The binder covers a surface where a strand runs beside two helices, presenting aliphatic and aromatic side chains bordered by charged ones. This surface belongs to an AMP-dependent ligase C-terminal domain-containing protein, and the sequence given may be just one domain of it.

Target: MMGPGMACECLEGGHGMHIFEDHFIVETVDPEPGQALPEGEEGELVFTSLTREAFPLIRYRSGDISRLIPEACRCGRTHIRMERVLKRSDDMLTIRGINIFPVQVEAILKEIEGVEPDYQLIIDKVGALDAVELQVEVGDKFFSESGGVKELQTIEKRIVKDMKDYLSISPHVKLVAPQTLKDKRKKVIDKRTI

Starting antibody Fv: VH: QVQLQQSGPGLVKPSQTLSLTCTVAGGSVLSENYRWSWIRQPAGKGLEWIGRINYDGSTRYNPSLKSRVTISVDTSKNQFSLRLSSVTAEDTAVYYCARILLLGSIPSIYMDVWGKGTTVTVSS VL: AIRMTQSPSSLSASVGDRVTITCQASQDIVLFLNWYQQKPGKAPKLLIYVASLLHTGVPSRFSGSGFGTDFTFTISSLQPEDIATYYCQQDLPFLLTFGQGTKLEIK

The two are predicted to dock like this:
Amino acid sequence: MMGPGMACECLEGGHGMHIFEDHFIVETVDPEPGQALPEGEEGELVFTSLTREAFPLIRYRSGDISRLIPEACRCGRTHIRMERVLKRSDDMLTIRGINIFPVQVEAILKEIEGVEPDYQLIIDKVGALDAVELQVEVGDKFFSESGGVKELQTIEKRIVKDMKDYLSISPHVKLVAPQTLKDKRKKVIDKRTI
Amino acid sequence: QVQLQQSGPGLVKPSQTLSLTCTVAGGSVLSENYRWSWIRQPAGKGLEWIGRINYDGSTRYNPSLKSRVTISVDTSKNQFSLRLSSVTAEDTAVYYCARILLLGSIPSIYMDVWGKGTTVTVSS
Amino acid sequence: AIRMTQSPSSLSASVGDRVTITCQASQDIVLFLNWYQQKPGKAPKLLIYVASLLHTGVPSRFSGSGFGTDFTFTISSLQPEDIATYYCQQDLPFLLTFGQGTKLEIK
């Protein structure tokens, strides 16, 4: 399998996946008989590795059907792109080349005791880098007299660790009082396009 | 090409600890791109995920087995291992080790390389 | 825990038939679903990942589709070597669960 390290999407998504051409040559071929096709025609992706760090591949047939997109991307990158073979989703977020879905964040939070399902994910730029803030409601007992700072810190660390382990994203976590996020209409606020 | 080579006893007595080892050939157990997993299948039944270990040693276990399971890595031998304590006849199954690929633009957990399996019988 | 329900539990078809197996998740898993083939006496083999991506070396007669809770696995033209049990598996975080399997036989 040609793992995800062969290509990545740009920030806006939906514009194809940029192939790391400094490490690979990519072609589309007719699955039978395996002849190369013109760029832009749908065919099987075939990879040839260019560096010793990559597994030595010579016209390796991936089994994935896609097409190459040689035109320059709106993001400014000049690497050749390939059409995504994945079914599109309106909820998909691309952060530092990782495609995440809000339902993954919900699933992570549901496994953590003391955390309410209400959250808000805020994405911004700090310089050239994507910055992610995750606001999460925690239960009433942490804001009543009996709640402790150590318990909140434990929850915060657990959220950060699980987000990193599953999604490879290290968010700045902000724990908020119950009902703080209840009236928010959007779970995700993406400021990078404003 | 990565291969997973399983070893360990096929017979374990009740109440003892089942211990299995999986050797990674043609790759590194410490690669950040992969996770290492154990799965089991009782005869004539479906697949049950047991747990996984990351390159950094952190683990995640099936909640139904969590109290009895330990997965570990031995970097000097390029191996990862399963320990399942306090076994009963219900732990009789074929046990598989598998590689999880986690290097991608979409964080997804699927097992792309499997060991051949070790049949483990729990019997007195 | 996310339950995965496959349909049918078993299936008989003739060589050349189009075969369809479905998998339903108890909650929205977006596209985080994989398909495996297990031939008798052998380890499972990954066929399809991320709902629709074909794993390396898998014949093009195999395909997958779906989004959310309802997923479909299709063999466009059944071959004799496709006798196996097929499993779906979800990977929405931390607990991987498999469907109960679909046993496929040739008539």

All structures and outcomes here are computed predictions, not measurements. Binder residues are marked VH or VL, and all others belong to the target. Numbering is sequential along each chain. The starting design is the first running best.

Problem 1. VH Pro107, in CDR-H3, rests against Ile98 and Leu167, and its backbone hydrogen-bonds to Gln104. Does VH P107F improve binding to the target?

Solution. No, predicted binding is worse. Phenylalanine keeps Ile98 and Leu167 and adds Ser168, but the binder shifts, losing backbone hydrogen bonds to Gln104 and, from VL Asp91, to Tyr166. The larger ring probably unseats the loop, which new contacts elsewhere do not make up for.

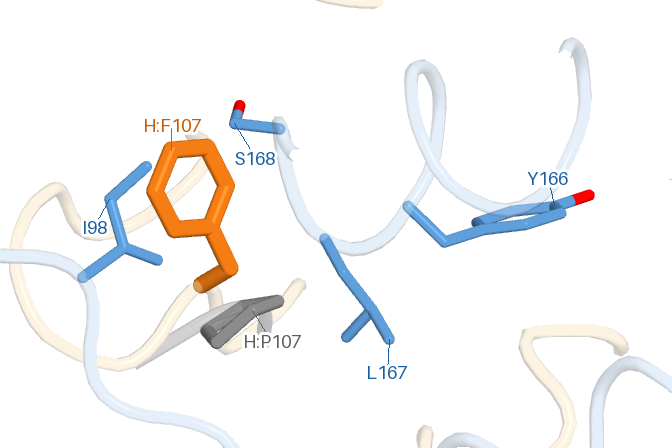
VH P107F, with the old side chain in gray, the new one in orange, and target Ile98, Tyr166, Leu167 and Ser168 in blue. These views use one predicted model apiece and draw its polar contacts as dashes; the description keeps to bonds found in a majority of the models.

Problem 2. VH Arg60, in CDR-H2, forms a salt bridge with Asp162 and lies near the like charge of Arg158. Does VH R60E reduce the binder's hold?

Solution. Yes, the predicted hold is greatly reduced, and the binder cannot be reliably placed. Glutamate might suit Arg158, but turning the attraction to Asp162 into repulsion likely matters more.

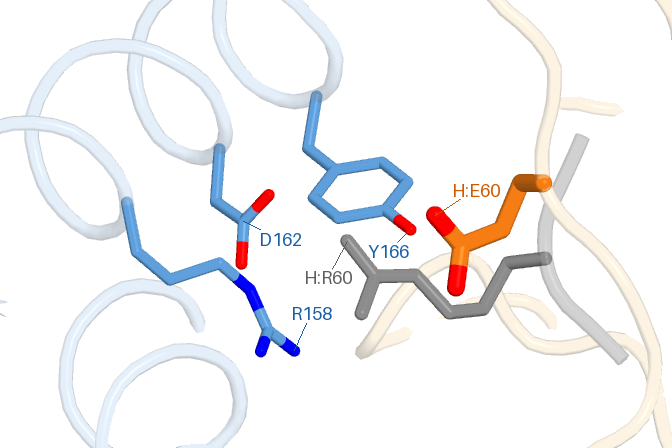
VH R60E beside target Arg158, Asp162 and Tyr166.

Problem 3. VH Arg60 pairs with Asp162, while VL Phe32, in CDR-L1, lies against Phe101 and Gln104. Is VH R60H with VL F32V a gain or a loss for binding?

Solution. A predicted loss. Both replacements only graze those partners, and a shift brings VL Asp28 near the target's Asp91, another negative charge. The shorter side chains probably lack reach, though neither mutation can be blamed alone.

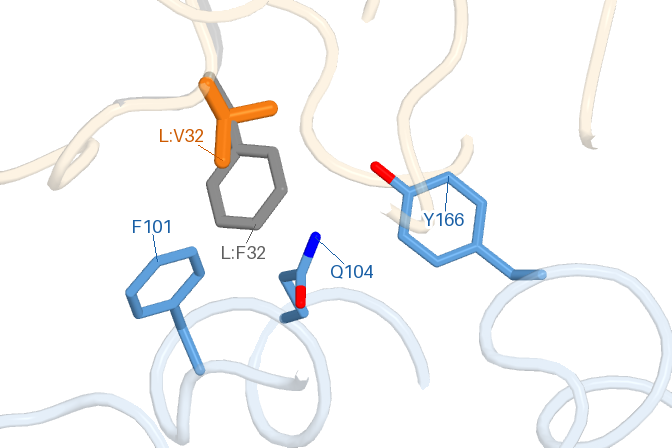
VL F32V with target Phe101, Gln104 and Tyr166.

Problem 4. VH Gly104, in CDR-H3, makes only glancing contact with Ile98. Is VH G104I harmful or helpful?

Solution. Helpful, according to the prediction, and it joins the running best. Isoleucine nestles against Ile98, and in the adjusted pose VH Pro107 also reaches Ile100. Burying more of this hydrophobic strand is the likely benefit.

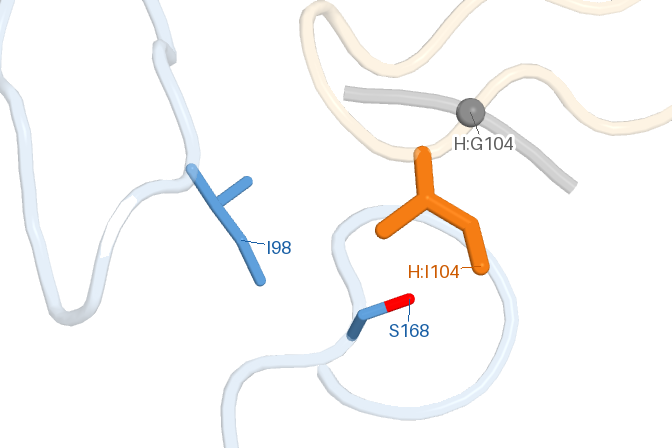
VH G104I near target Ile98 and Ser168.

Problem 5. The ring of VL Phe32 contacts Phe101 and Gln104. Does VL F32R improve binding?

Solution. No, predicted binding is far worse, and no dependable pose emerges. A flexible, charged side chain is probably a poor substitute for a flat ring beside Phe101. The earlier loss involving valine also fits a preference for the ring.

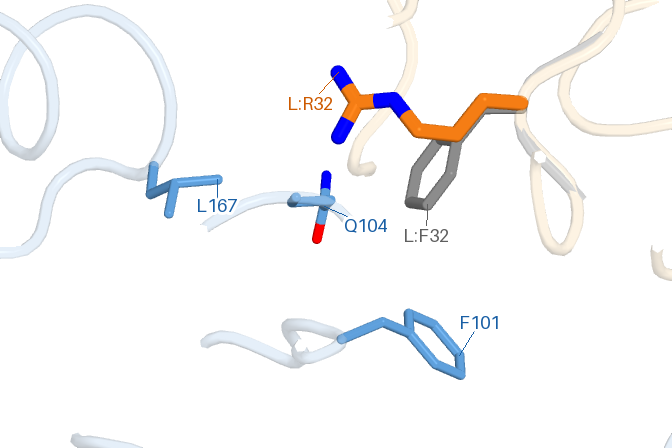
VL F32R with target Phe101, Gln104 and Leu167.

Problem 6. VH Ile109, in CDR-H3, leans on Tyr166. Does VH I109P loosen the binder's hold?

Solution. Yes, the computed hold is much weaker. The binder moves, and proline makes no lasting contact with the target. Besides giving up a hydrophobic contact, it restricts the backbone and may reshape the loop.

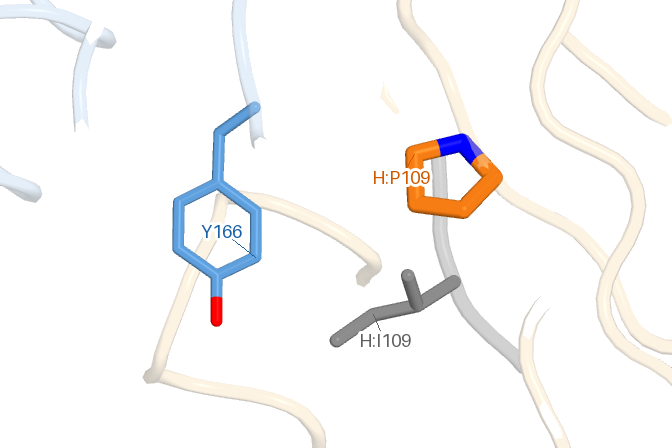
VH I109P and target Tyr166.

Problem 7. VL Leu92, in CDR-L3, sits against Val103 and Gln104 on a helix. Is VL L92V a gain or a loss?

Solution. A large predicted loss, with the binding pose left uncertain. Valine is still hydrophobic, but it is shorter and branches closer to the backbone, so it may not reach the surface that leucine covers.

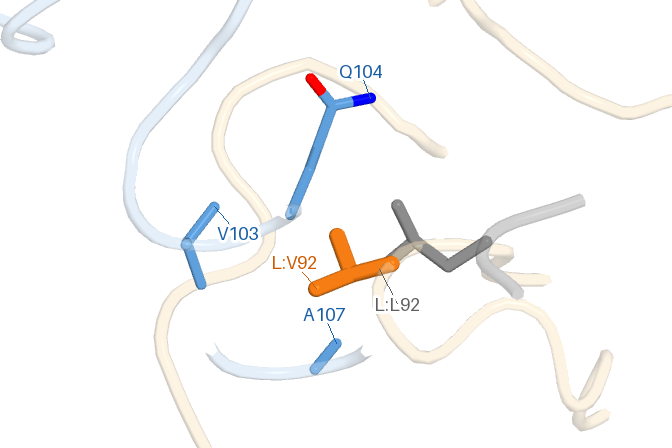
VL L92V beside target Val103, Gln104 and Ala107.

Problem 8. In the running best, VH Ile106 of CDR-H3 just brushes Asn99. Is VH I106L harmful or helpful?

Solution. Harmful, as modelled. The pose changes and leucine actually makes fuller contact with Asn99, so the contacts do not explain the loss.

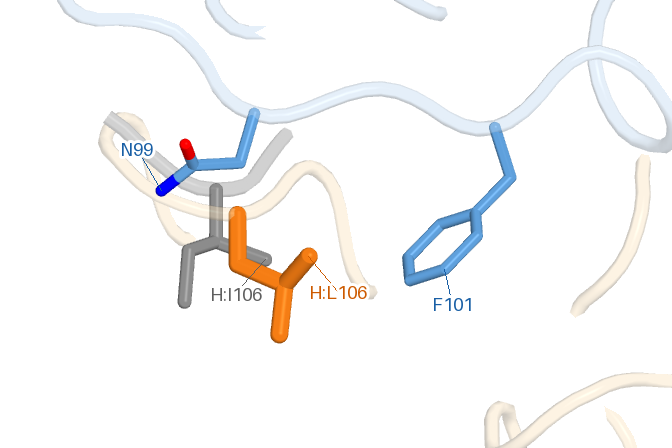
VH I106L near target Asn99 and Phe101.

Problem 9. VL Val30, in CDR-L1, touches Phe101 and Val103. Does VL V30W improve binding?

Solution. No, binding is expected to be far worse, and the variant has no convincing pose. Tryptophan generally suits hydrophobic neighbours, but its double ring is probably too bulky for this space.

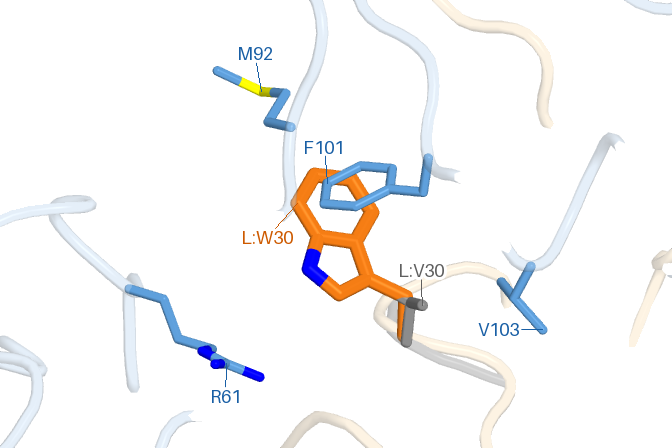
VL V30W with target Arg61, Met92, Phe101 and Val103.

Problem 10. VL Phe94, in CDR-L3, spans both helices, contacting Ile108, Glu111, Asp162 and Tyr166. Does VL F94E reduce the hold?

Solution. Yes, the predicted hold falls sharply, and the binder's placement becomes unreliable. A negative charge here would likely be repelled by Glu111 and Asp162 and poorly hydrated against Ile108.

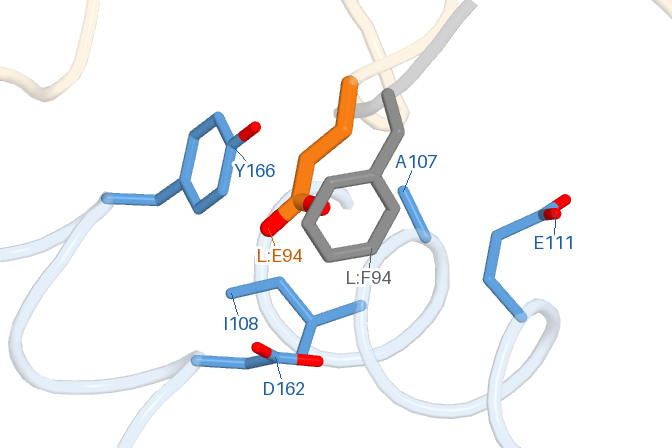
VL F94E among target Ile108, Glu111, Asp162 and Tyr166.

Problem 11. VH Arg52, in CDR-H2, has no consistent target contact. VH Pro107 touches Ile98, Ile100 and Leu167, with a backbone hydrogen bond to Gln104. Is VH R52V with VH P107Q a gain or a loss?

Solution. A large loss in predicted binding. In the shifted pose, valine only skims Tyr166. Glutamine contacts Ile98, Tyr166 and Leu167 and hydrogen-bonds to Ser168, but loses Ile100 and the bond to Gln104. A flexible polar side chain may fit this hydrophobic spot less well than proline, although the effects of the two mutations cannot be separated.

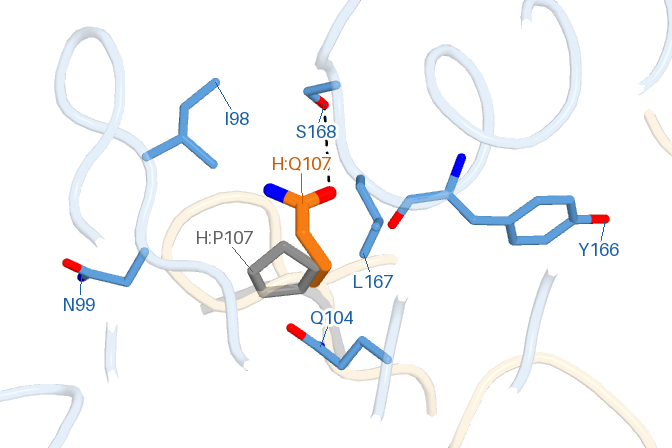
VH P107Q with target Ile98, Gln104, Tyr166, Leu167 and Ser168.

Problem 12. VL Phe94 lies against Ile108, Glu111, Asp162 and Tyr166. Is VL F94I harmful or helpful?

Solution. Helpful, by prediction, so the running best now carries VH G104I and VL F94I. Isoleucine keeps all those partners except Asp162. As the binder resettles, VH Ile106 meets Leu86 and VL Pro93 meets Gln104, while VL Val30 leaves Val103. A smaller, uncharged side chain may let the loop sit more comfortably on the helices.

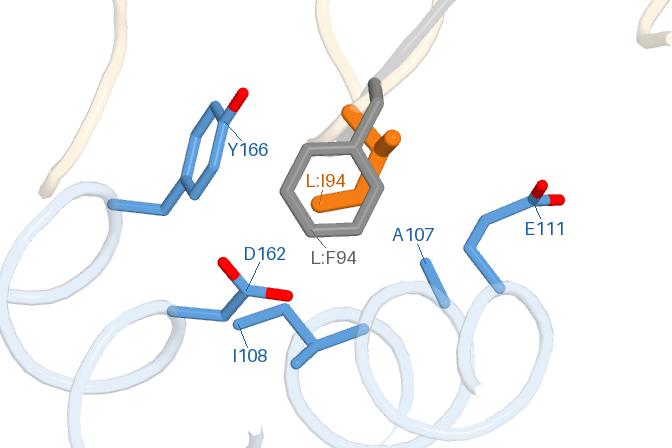
VL F94I among target Ile108, Glu111, Asp162 and Tyr166.

Problem 13. VL Val30 now touches Phe101, and VL Ile94 touches Ile108, Glu111 and Tyr166. Does VL V30A with VL I94G improve binding?

Solution. Yes, predicted binding improves, and both mutations enter the running best. Alanine keeps Phe101, while glycine scarcely reaches Glu111 and Tyr166. The binder shifts: VH Arg35 and VH Arg52 form salt bridges with Asp165, VH Asp56 no longer crowds that like charge, and VL Leu31 gains Phe101. Contacts of VH Ile106 with Leu86 and VL Leu95 with Glu111 are lost. Removing bulk plausibly allows better charge pairing, but neither mutation can be credited alone.

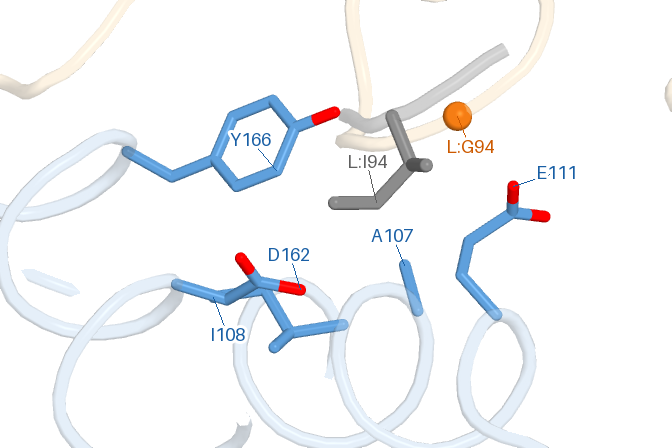
VL I94G with target Ile108, Glu111, Asp162 and Tyr166.

Problem 14. VH Pro107 still contacts Ile98, Ile100 and Leu167 and bonds to Gln104 through its backbone. Does VH P107I reduce the hold?

Solution. Yes, the modelled hold is reduced. Isoleucine keeps the hydrogen bond, Ile98 and Leu167, but loses Ile100. The accompanying shift takes VH Ile104 off Ile98 and VL Phe67 off Asp90, though VH Ile106 gains Phe101 and VL Asp28 gains Val103. Taken with the other replacements here, this suggests that proline's compact, rigid shape matters beyond its hydrophobicity.

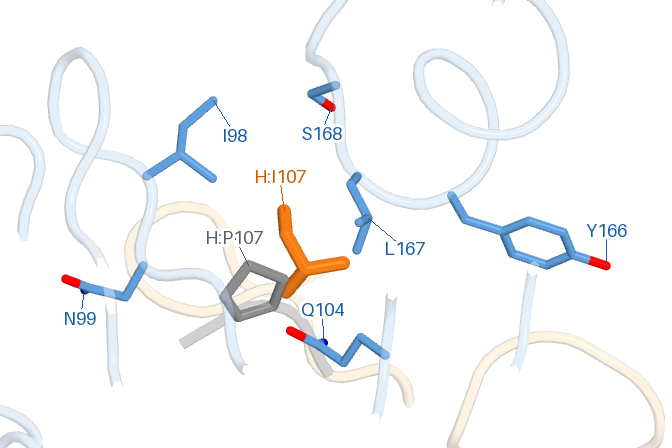
VH P107I beside target Ile98, Asn99, Gln104 and Leu167.

Problem 15. VL Leu92 remains against Val103 and Gln104. Is VL L92D a gain or a loss?

Solution. A large predicted loss, with no trustworthy pose. Aspartate would bring a charge against hydrophobic Val103. Since valine also fares badly, the site probably favors both the reach and the nonpolar character of leucine.

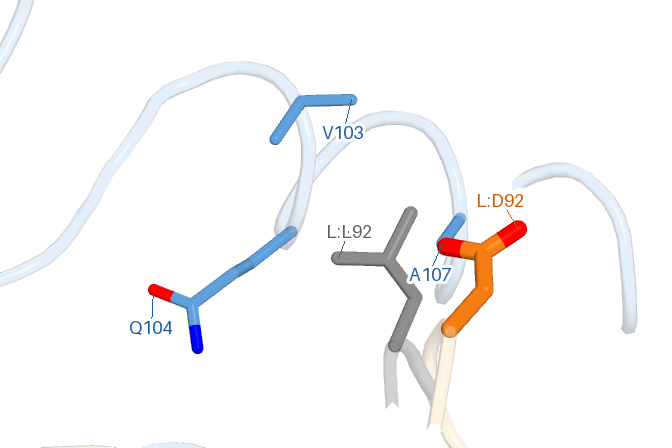
VL L92D near target Val103, Gln104 and Ala107.

The overall best comes from trial 13. Relative to the start it carries VH G104I, VL V30A and VL F94G, and its predicted binding is far better, with a confidently modelled interface.

Final design: VH: QVQLQQSGPGLVKPSQTLSLTCTVAGGSVLSENYRWSWIRQPAGKGLEWIGRINYDGSTRYNPSLKSRVTISVDTSKNQFSLRLSSVTAEDTAVYYCARILLLISIPSIYMDVWGKGTTVTVSS VL: AIRMTQSPSSLSASVGDRVTITCQASQDIALFLNWYQQKPGKAPKLLIYVASLLHTGVPSRFSGSGFGTDFTFTISSLQPEDIATYYCQQDLPGLLTFGQGTKLEIK

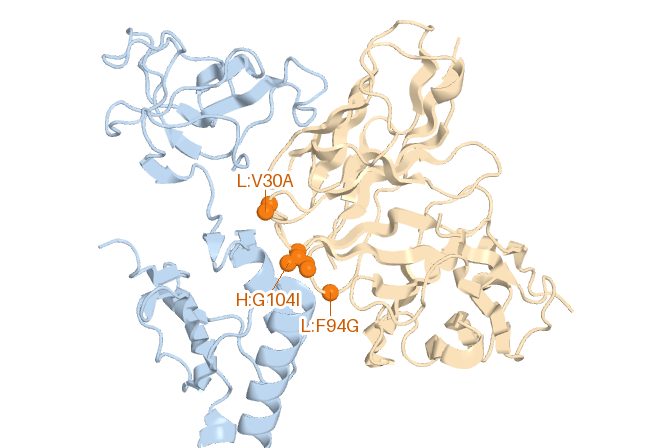
The final complex, with the target in pale blue, the binder in pale orange, and side chains that differ from the start as orange spheres.

On this target, the predictions favor close-fitting nonpolar residues over the patch formed by Ile98, Ile100 and Leu167. VH Pro107 and VH Ile104 supply them, while VH Ser105 pairs its backbone with that of Asn99. Phe101 is best served by the ring of VL Phe32, surrounded by small VL Ala30, VL Leu31 and the framework residue VL Phe67. VL Leu53 adds a contact with Phe55. Along the helices, the predictions favor VL Leu92 and VL Pro93, with an uncharged residue smaller than phenylalanine at VL position 94.

The acidic edge favors positive partners: VH Arg60 for Asp162, and VH Arg35 and VH Arg52 for Asp165, which also hydrogen-bonds to VH Asn54.

The predictions argue against acidic residues at VH 60, VL 92 or VL 94, arginine at VL 32, great bulk at VL 30, proline at VH 109, and replacing VH Pro107. Even mild swaps such as VL L92V and VH I106L are disfavored, suggesting that each nonpolar side chain must also have a shape that suits its site.